Target, a HIT domain-containing protein from the Terrabacteria group: MIKMNCIFCKIIKGDIPSYTIYEDDIVKVFLDVNPMSPGHMLIIPKKHFENLDDIDIDTLTHINEIAKKMHILLKEKLNIDGMSIIQNNGDVQEVKHYHMHLKPYYKENNGISVEEVYKKLIG

Starting nanobody binder, numbered sequentially rather than by an antibody scheme: EVQLVESGGGVVQPGGSLRLSCAASGFTISYAIMYWYRQAAGIERELIASITPVGLTFYVDSVKGRFTISRDNSENTMYLQMNSLRAEDTGLYYCASQPIPSGSSRPPSKYWGQGTLVTVSS

A model of the two together, with the target as the first chain:
Amino acid sequence: MIKMNCIFCKIIKGDIPSYTIYEDDIVKVFLDVNPMSPGHMLIIPKKHFENLDDIDIDTLTHINEIAKKMHILLKEKLNIDGMSIIQNNGDVQEVKHYHMHLKPYYKENNGISVEEVYKKLIG
Amino acid sequence: EVQLVESGGGVVQPGGSLRLSCAASGFTISYAIMYWYRQAAGIERELIASITPVGLTFYVDSVKGRFTISRDNSENTMYLQMNSLRAEDTGLYYCASQPIPSGSSRPPSKYWGQGTLVTVSS
Repeated sequence: MIKMNCIFCKIIKGDIPSYTIYEDDIVKVFLDVNPMSPGHMLIIPKKHFENLDDIDIDTLTHINEIAKKMHILLKEKLNIDGMSIIQNNGDVQEVKHYHMHLKPYYKENNGISVEEVYKKLIG
Repeated sequence: EVQLVESGGGVVQPGGSLRLSCAASGFTISYAIMYWYRQAAGIERELIASITPVGLTFYVDSVKGRFTISRDNSENTMYLQMNSLRAEDTGLYYCASQPIPSGSSRPPSKYWGQGTLVTVSS
């Protein structure tokens, strides 16, 4: 079910554009526009689940399968030195729609823009 | 101006094949995710296949093993090879993409073609 006042549901519908990296019938993957590091991605389910309390196991499994593919993409295109996976629940959630953060780590600082990252990941 | 033009639709018997084309202009498909959607009568448009610039593909279960998405970067054209067609494949087929606008710092919008009709009937 799409929730009309959810920013991520609006991104799924196409009402808000995104730097989309991958999309299928279950999930959408896009770049965080305020990234913690170059290549910071969000994987979100298309159905509105708030967090771990209501998301089903099959959807979680699929999200993790896509995370593995995105990890490979990040290594190949951005030469990342590591990656953290973070999924917040409860009062630490900024958006109450399940989202998995993929946060690249680099030994050396780089300051490339979200637009440049997007071009590298899709090119 | 970004444009997507579908072609190749038509009437075909069950078990037959069709190849749909989506000719793109105003952007280079090698740098964009390309999508196929299907709309049957009385139903919302549904994503049935996609291909990323690096070749990662998705197919909805109802078409997996029967349909193949591909692209020819030299012709700037995406294809959908549709085999073993069934009556339930009847519908209006759209291509879509989210190309990066030249010189833009904004996230890309999704653009749609006008659709091509596929009818599977005896």

All structures and binding outcomes below were computed, and none was measured.

## Variant 1

Y31I/P53V/S105M altered all three binding loops. Binder Tyr31 in CDR1 had rested against target Gly123, Pro53 in CDR2 against target Ile122, and the Ser105 backbone in CDR3 had hydrogen-bonded to target Tyr19. Compared with the starting design, the edits produced much looser predicted binding. The variant could not be placed reliably on the target, and no single edit could be blamed.

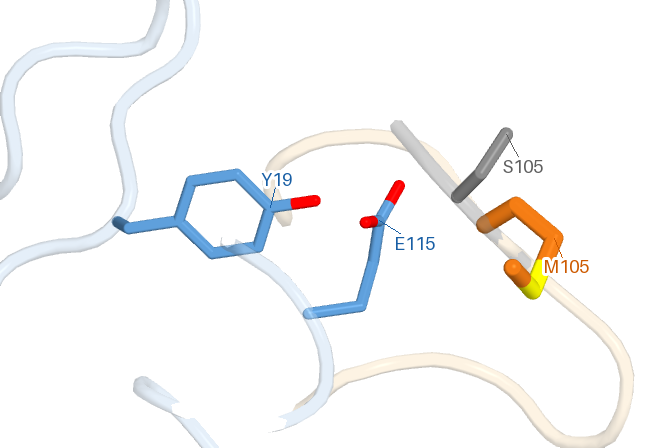
S105M near target Tyr19 and Glu115, with the old side chain gray, the new one orange and target residues blue. These views use one predicted model apiece and draw its polar contacts as dashes; the discussion ignores those that don't recur across predictions.

## Variant 2

S104R replaced a CDR3 serine that had grazed target Glu115. When introduced into the binder, it severely impaired predicted binding. No dependable pose emerged. Arginine might have paired with the glutamate, and the contacts did not explain the loss.

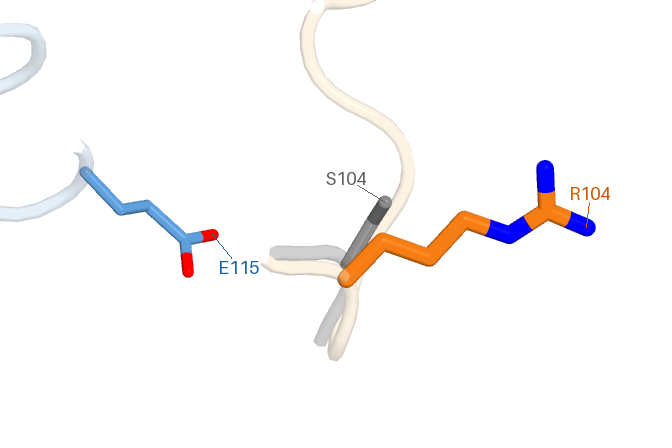
S104R beside target Glu115.

## Variant 3

F58Y/Q98R/I100A changed CDR2 Phe58, which had lain against target Asp24 and Asp25, and two CDR3 residues. Gln98 had hydrogen-bonded to target Thr20, and Ile100 had contacted target Tyr118, Lys119 and Ile122. In the model, the edits appeared to leave the binder far worse at binding. Its placement became uncertain, possibly because polar and hydrophobic contacts were disturbed together.

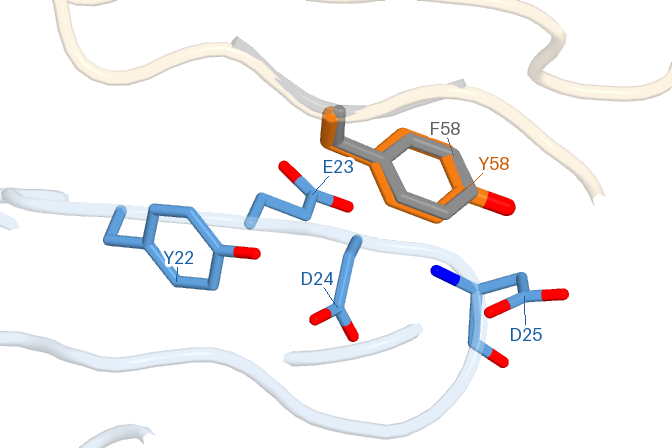
F58Y beside target Tyr22, Glu23, Asp24 and Asp25.

## Variant 4

Y31R replaced the CDR1 tyrosine that had rested against Gly123, the target's last residue. The predicted outcome, relative to the running best, was a gain, and the edit was carried forward. Arg31 only brushed target Ile122 and Gly123, so packing did not explain it. A flexible, positive side chain may have suited the chain end better than a ring.

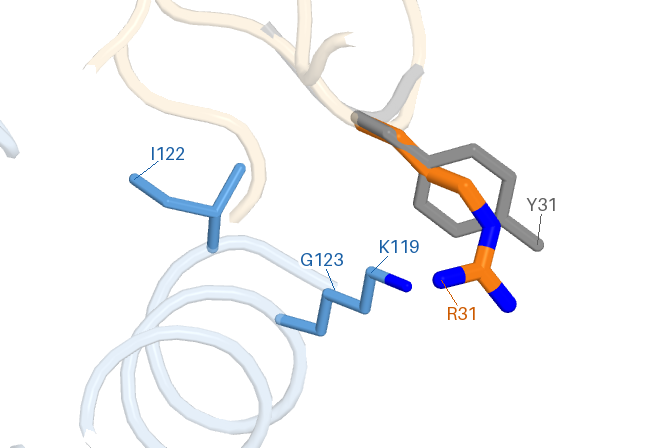
Y31R near target Lys119, Ile122 and Gly123.

## Variant 5

F58Y/I100A/P107A changed three packing residues. Binder Phe58 had contacted target Asp24 and Asp25, Ile100 target Tyr118 and Lys119, and CDR3 Pro107 target Pro17, Ser18 and Tyr19. Compared with the running best, the edits produced much looser predicted binding.

Tyr58 added contact with target Tyr22 and hydrogen bonds to target Asp25, and Ala107 kept the proline's partners. However, Ala100 scarcely reached target Tyr118, and binder Gln98 lost a hydrogen bond to the target Ser18 backbone. Reduced hydrophobic packing may have contributed, although no edit was isolated.

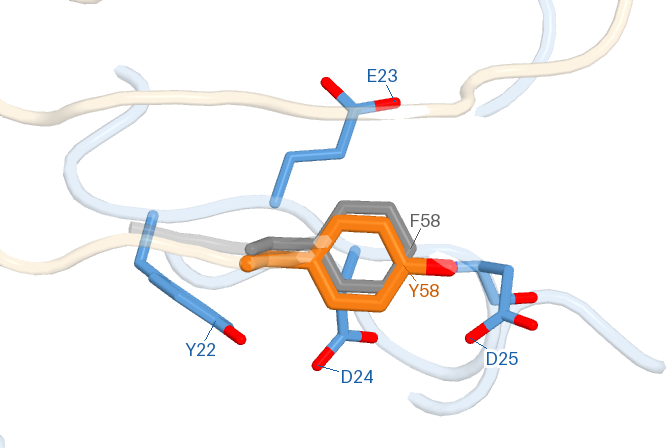
F58Y with target Tyr22 through Asp25.

## Variant 6

P53G/S109R replaced the CDR2 proline lying against target Ile122 and a CDR3 serine just within reach of target Pro17. When introduced into the binder, the pair improved predicted binding and joined Y31R in the running best.

The backbones of binder Gly53 and Val54 both formed hydrogen bonds with the target Ile122 backbone, and Arg109 settled against target Pro17. Binder Val54 and Leu56 lost contact with target Leu73 and Lys69, respectively. Glycine has the amide hydrogen and flexibility that proline lacks, which plausibly allowed the backbone pairing, but either edit could have supplied the gain.

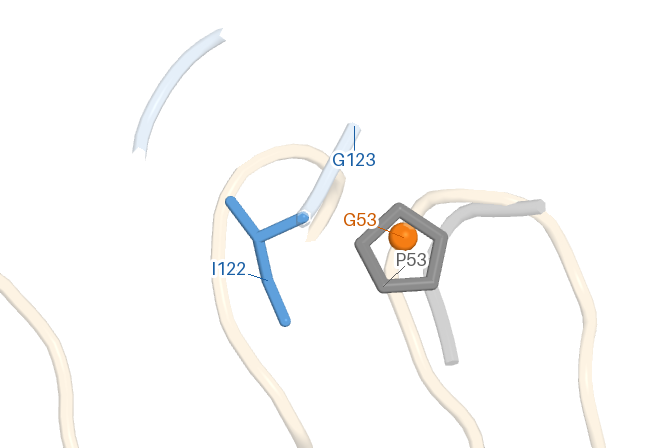
P53G beside target Ile122 and Gly123.

## Variant 7

S50R replaced a CDR2 serine that had hydrogen-bonded to the backbone of target Glu23. In the model, it appeared to leave the binder far worse at binding. No reliable pose was found. A serine that reaches the target's backbone sits close to it, so arginine probably lacked room despite the acidic surroundings.

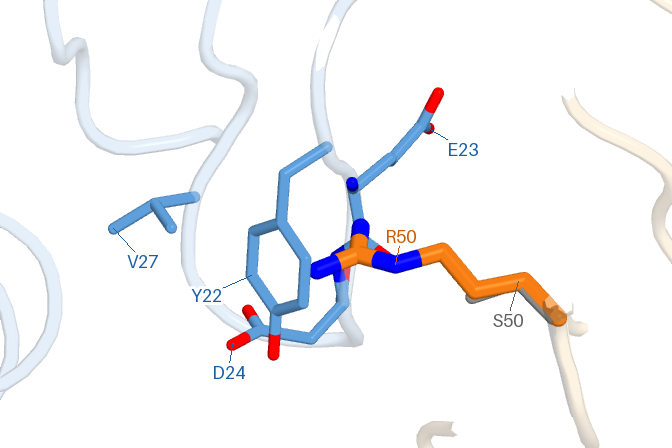
S50R, overlaid on the earlier design's pose, near target Tyr22, Glu23, Asp24 and Val27.

## Variant 8

Y35R replaced a CDR1 tyrosine that had both lain against and hydrogen-bonded to target Glu23. The predicted outcome, relative to the running best, was a large loss. The complex had no well-defined arrangement, suggesting that an opposite charge could not substitute for the ring's fit against the glutamate.

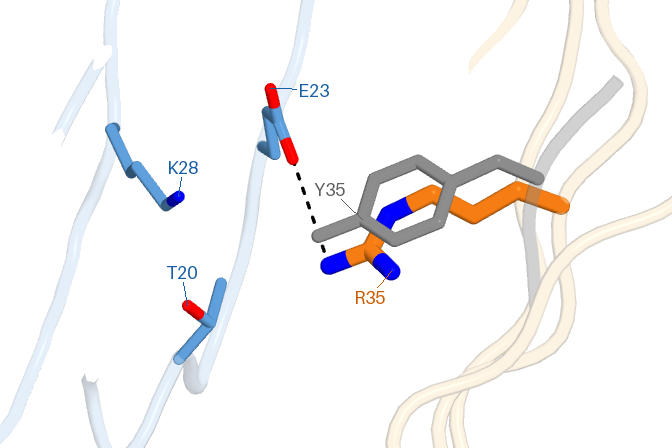
Y35R near target Thr20, Glu23 and Lys28.

## Variant 9

In S30T/R106T/P108N, two positions were peripheral: CDR1 Ser30 had grazed target Ile122 and Gly123, and CDR3 Arg106 target Tyr19. Binder Pro108 had contacted target Ser18 and Tyr19 and shared a backbone hydrogen bond with the former. Compared with the running best, the edits produced much looser predicted binding.

Thr30 stayed peripheral, Thr106 made no stable contact, and Asn108 bonded to the target Ser18 backbone without the proline's packing. Binder Gln98 lost its backbone bond to target Tyr118, and Arg109 left target Pro17. Removing the rigid proline may have loosened CDR3.

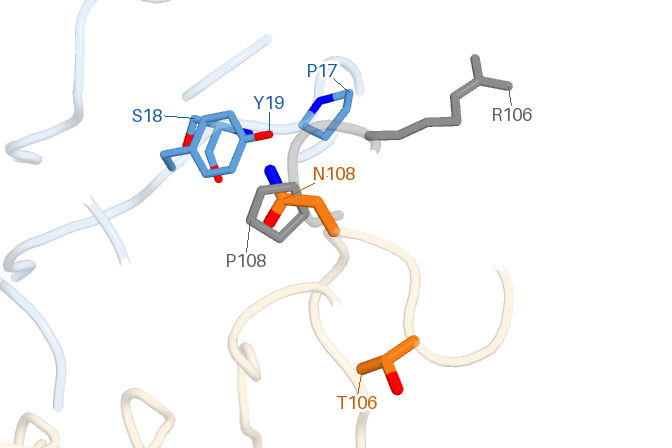
P108N/R106T near target Pro17, Ser18 and Tyr19.

## Variant 10

S30G/Y35F/R109Y changed binder Ser30, which had skimmed target Ile122 and Gly123, Tyr35, which had contacted and hydrogen-bonded to target Glu23, and Arg109, which had rested on target Pro17. When introduced into the binder, the edits improved predicted binding, and all three were carried forward.

Gly30 remained marginal, Phe35 stayed against target Glu23 without the hydrogen bond, and Tyr109 lay against target Pro17. Binder Lys110 no longer sat close to the like-charged target Lys28. Aromatic packing on proline or reduced repulsion could have helped. The hydroxyl at position 35 was evidently dispensable in this combination.

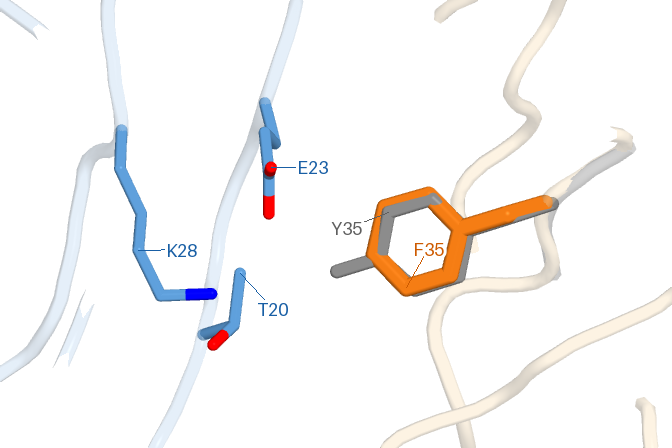
Y35F near target Thr20, Glu23 and Lys28.

## Variant 11

A32G/T52P/Y109F changed one residue per loop. CDR1 Ala32 had lightly touched target Tyr118 and Ile122, CDR2 Thr52 had brushed target Ile21, Tyr22 and Ile122, and CDR3 Tyr109 had lain against target Pro17. In the model, the edits appeared to leave the binder far worse at binding.

Phe109 kept its partner, while Gly32 and Pro52 grazed only target Ile122. Binder Val54 and Leu56 gained packing, but Ile33 lost target Tyr22, and Gln98 lost hydrogen bonds to target Ser18 and Lys28. The new glycine and proline may have reshaped the loops and shifted the interface.

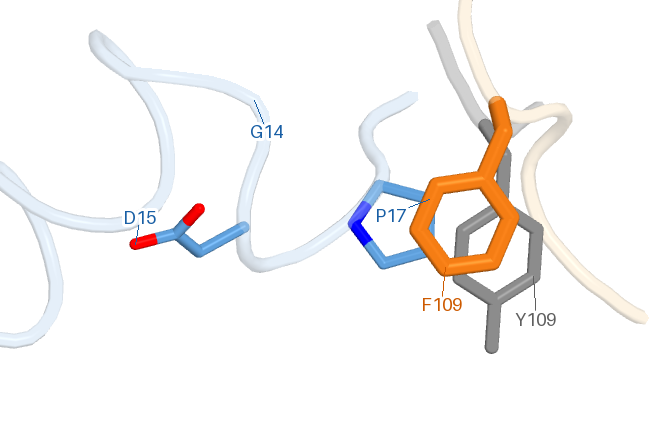
Y109F near target Gly14, Asp15 and Pro17.

## Variant 12

F58Y alone added a hydroxyl to the CDR2 ring that had lain across target Tyr22, Asp24 and Asp25. The predicted outcome, relative to the running best, was a large loss.

Tyr58 hydrogen-bonded to target Asp25 but left target Tyr22. Binder Lys110 formed a salt bridge with target Glu23 while again approaching target Lys28. Partly burying a hydroxyl may have cost more than the new bond returned, so this edit could also have hurt variants 3 and 5.

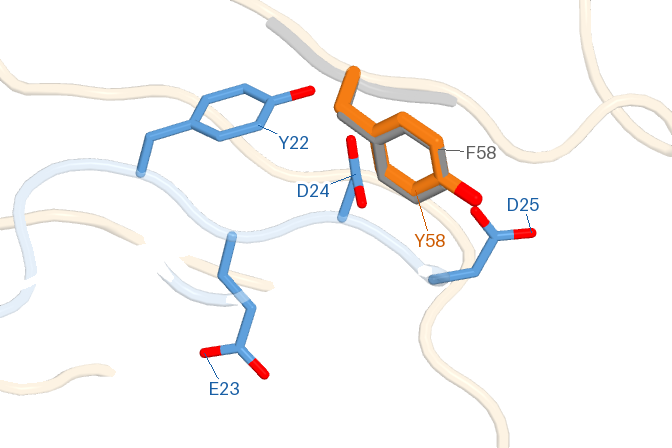
F58Y next to target Tyr22, Glu23, Asp24 and Asp25.

## Variant 13

F58N/Q98Y/R106S replaced the same ring, the Arg106 that had grazed target Tyr19, and Gln98. This binder glutamine had hydrogen-bonded to target Ser18, Thr20 and Lys28, and through its backbone to target Tyr118. Compared with the running best, the edits produced much looser predicted binding.

Asn58 lost target Asp25, and Ser106 stayed marginal. Tyr98 kept the bonds to target Lys28 and Tyr118 but not those to Ser18 and Thr20. Despite some new packing elsewhere, the backbone bonds from binder Val54 to target Ile122 and from Pro108 to target Ser18 disappeared. The thinner hydrogen-bond network probably contributed.

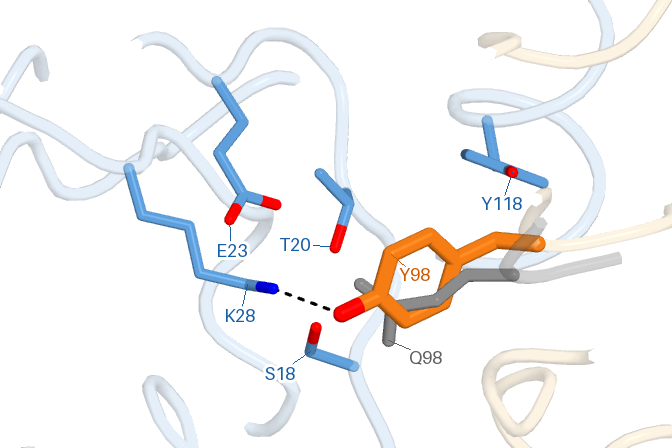
Q98Y among target Ser18, Thr20, Glu23, Lys28 and Tyr118.

## Variant 14

Q98F/Y109R replaced the glutamine at the centre of that network and the tyrosine resting on target Pro17. When introduced into the binder, the pair severely impaired predicted binding. No trustworthy pose remained. Arg109 had been tolerated earlier and phenylalanine cannot make glutamine's side-chain hydrogen bonds, so Q98F was the likelier cause, though it was not tested alone.

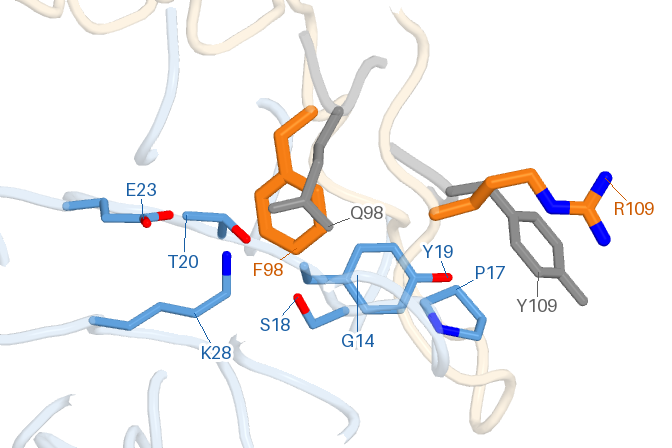
Q98F/Y109R, overlaid on the earlier design's pose, near target Pro17, Ser18, Thr20 and Lys28.

## Variant 15

S104G/P107E/Y109D lay entirely in CDR3. Ser104 had brushed target Glu115, Pro107 had contacted target Pro17 and Tyr19, and Tyr109 had shared that proline. In the model, the edits appeared to leave the binder far worse at binding.

Gly104 and Asp109 made no lasting contact, Glu107 only skimmed the former partners, and binder Gln98 lost a bond to target Ser18. Carboxylates probably suited this largely nonpolar patch poorly.

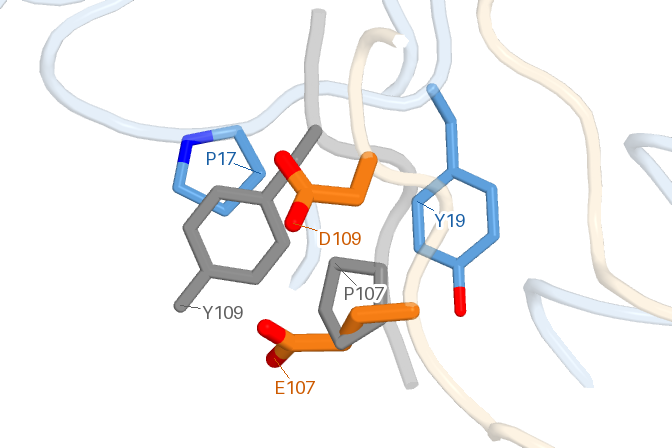
P107E/Y109D beside target Pro17 and Tyr19.

## Variant 16

A32V/P108E/Y109L changed binder Ala32, which had grazed target Tyr118 and Ile122, Pro108, which had engaged target Ser18 and Tyr19, and Tyr109, which had rested on target Pro17. The predicted outcome, relative to the running best, was a large loss.

Val32 stayed marginal, and Leu109 spread across target Asp15, Ile16 and Pro17. Glu108 lost the proline's packing and backbone bond, while binder Gln98 lost bonds to target Tyr118 and the Ser18 backbone. As in variant 9, replacing Pro108 may have unsettled CDR3.

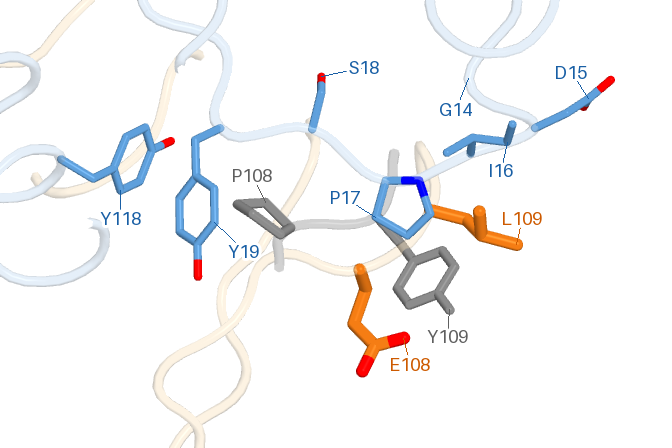
Y109L/P108E near target Asp15 through Tyr19 and Tyr118.

## Overall best design

Variant 10 was best overall. It carried S30G/Y31R/Y35F/P53G/S109Y, had a confidently modelled interface and was predicted to bind far better than the start.

Its sequence: EVQLVESGGGVVQPGGSLRLSCAASGFTIGRAIMFWYRQAAGIERELIASITGVGLTFYVDSVKGRFTISRDNSENTMYLQMNSLRAEDTGLYYCASQPIPSGSSRPPYKYWGQGTLVTVSS

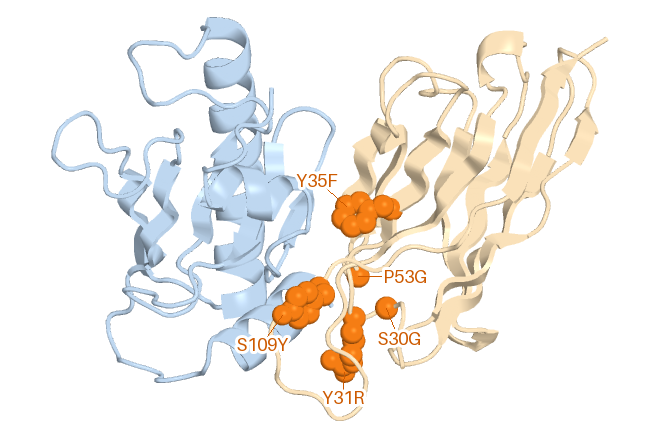
The final complex, with the target pale blue, the binder pale orange and side chains differing from the start as orange spheres.

## What the target favored

The predictions favored a binder spanning target Pro17 to Asp25 and the terminal helix. In CDR3, this meant glutamine at 98 for its hydrogen bonds, isoleucine at 100 against target Tyr19, Glu115 and Tyr118, prolines at 107 and 108 along target Pro17 to Tyr19, and tyrosine at 109 on target Pro17. In CDR2, glycine at 53 accompanied backbone pairing with target Ile122. These preferences rested on combined edits.

Single edits supported arginine over tyrosine at binder position 31, a small serine at 50, a ring at 35 and phenylalanine over tyrosine at 58. Unedited Ile33 and Leu47 completed the packing around target Glu23. The predictions disfavored arginine at 35, 50 or 104 despite nearby acidic residues, as well as combinations that put acids at 107 to 109 or replaced Gln98 or either of those prolines.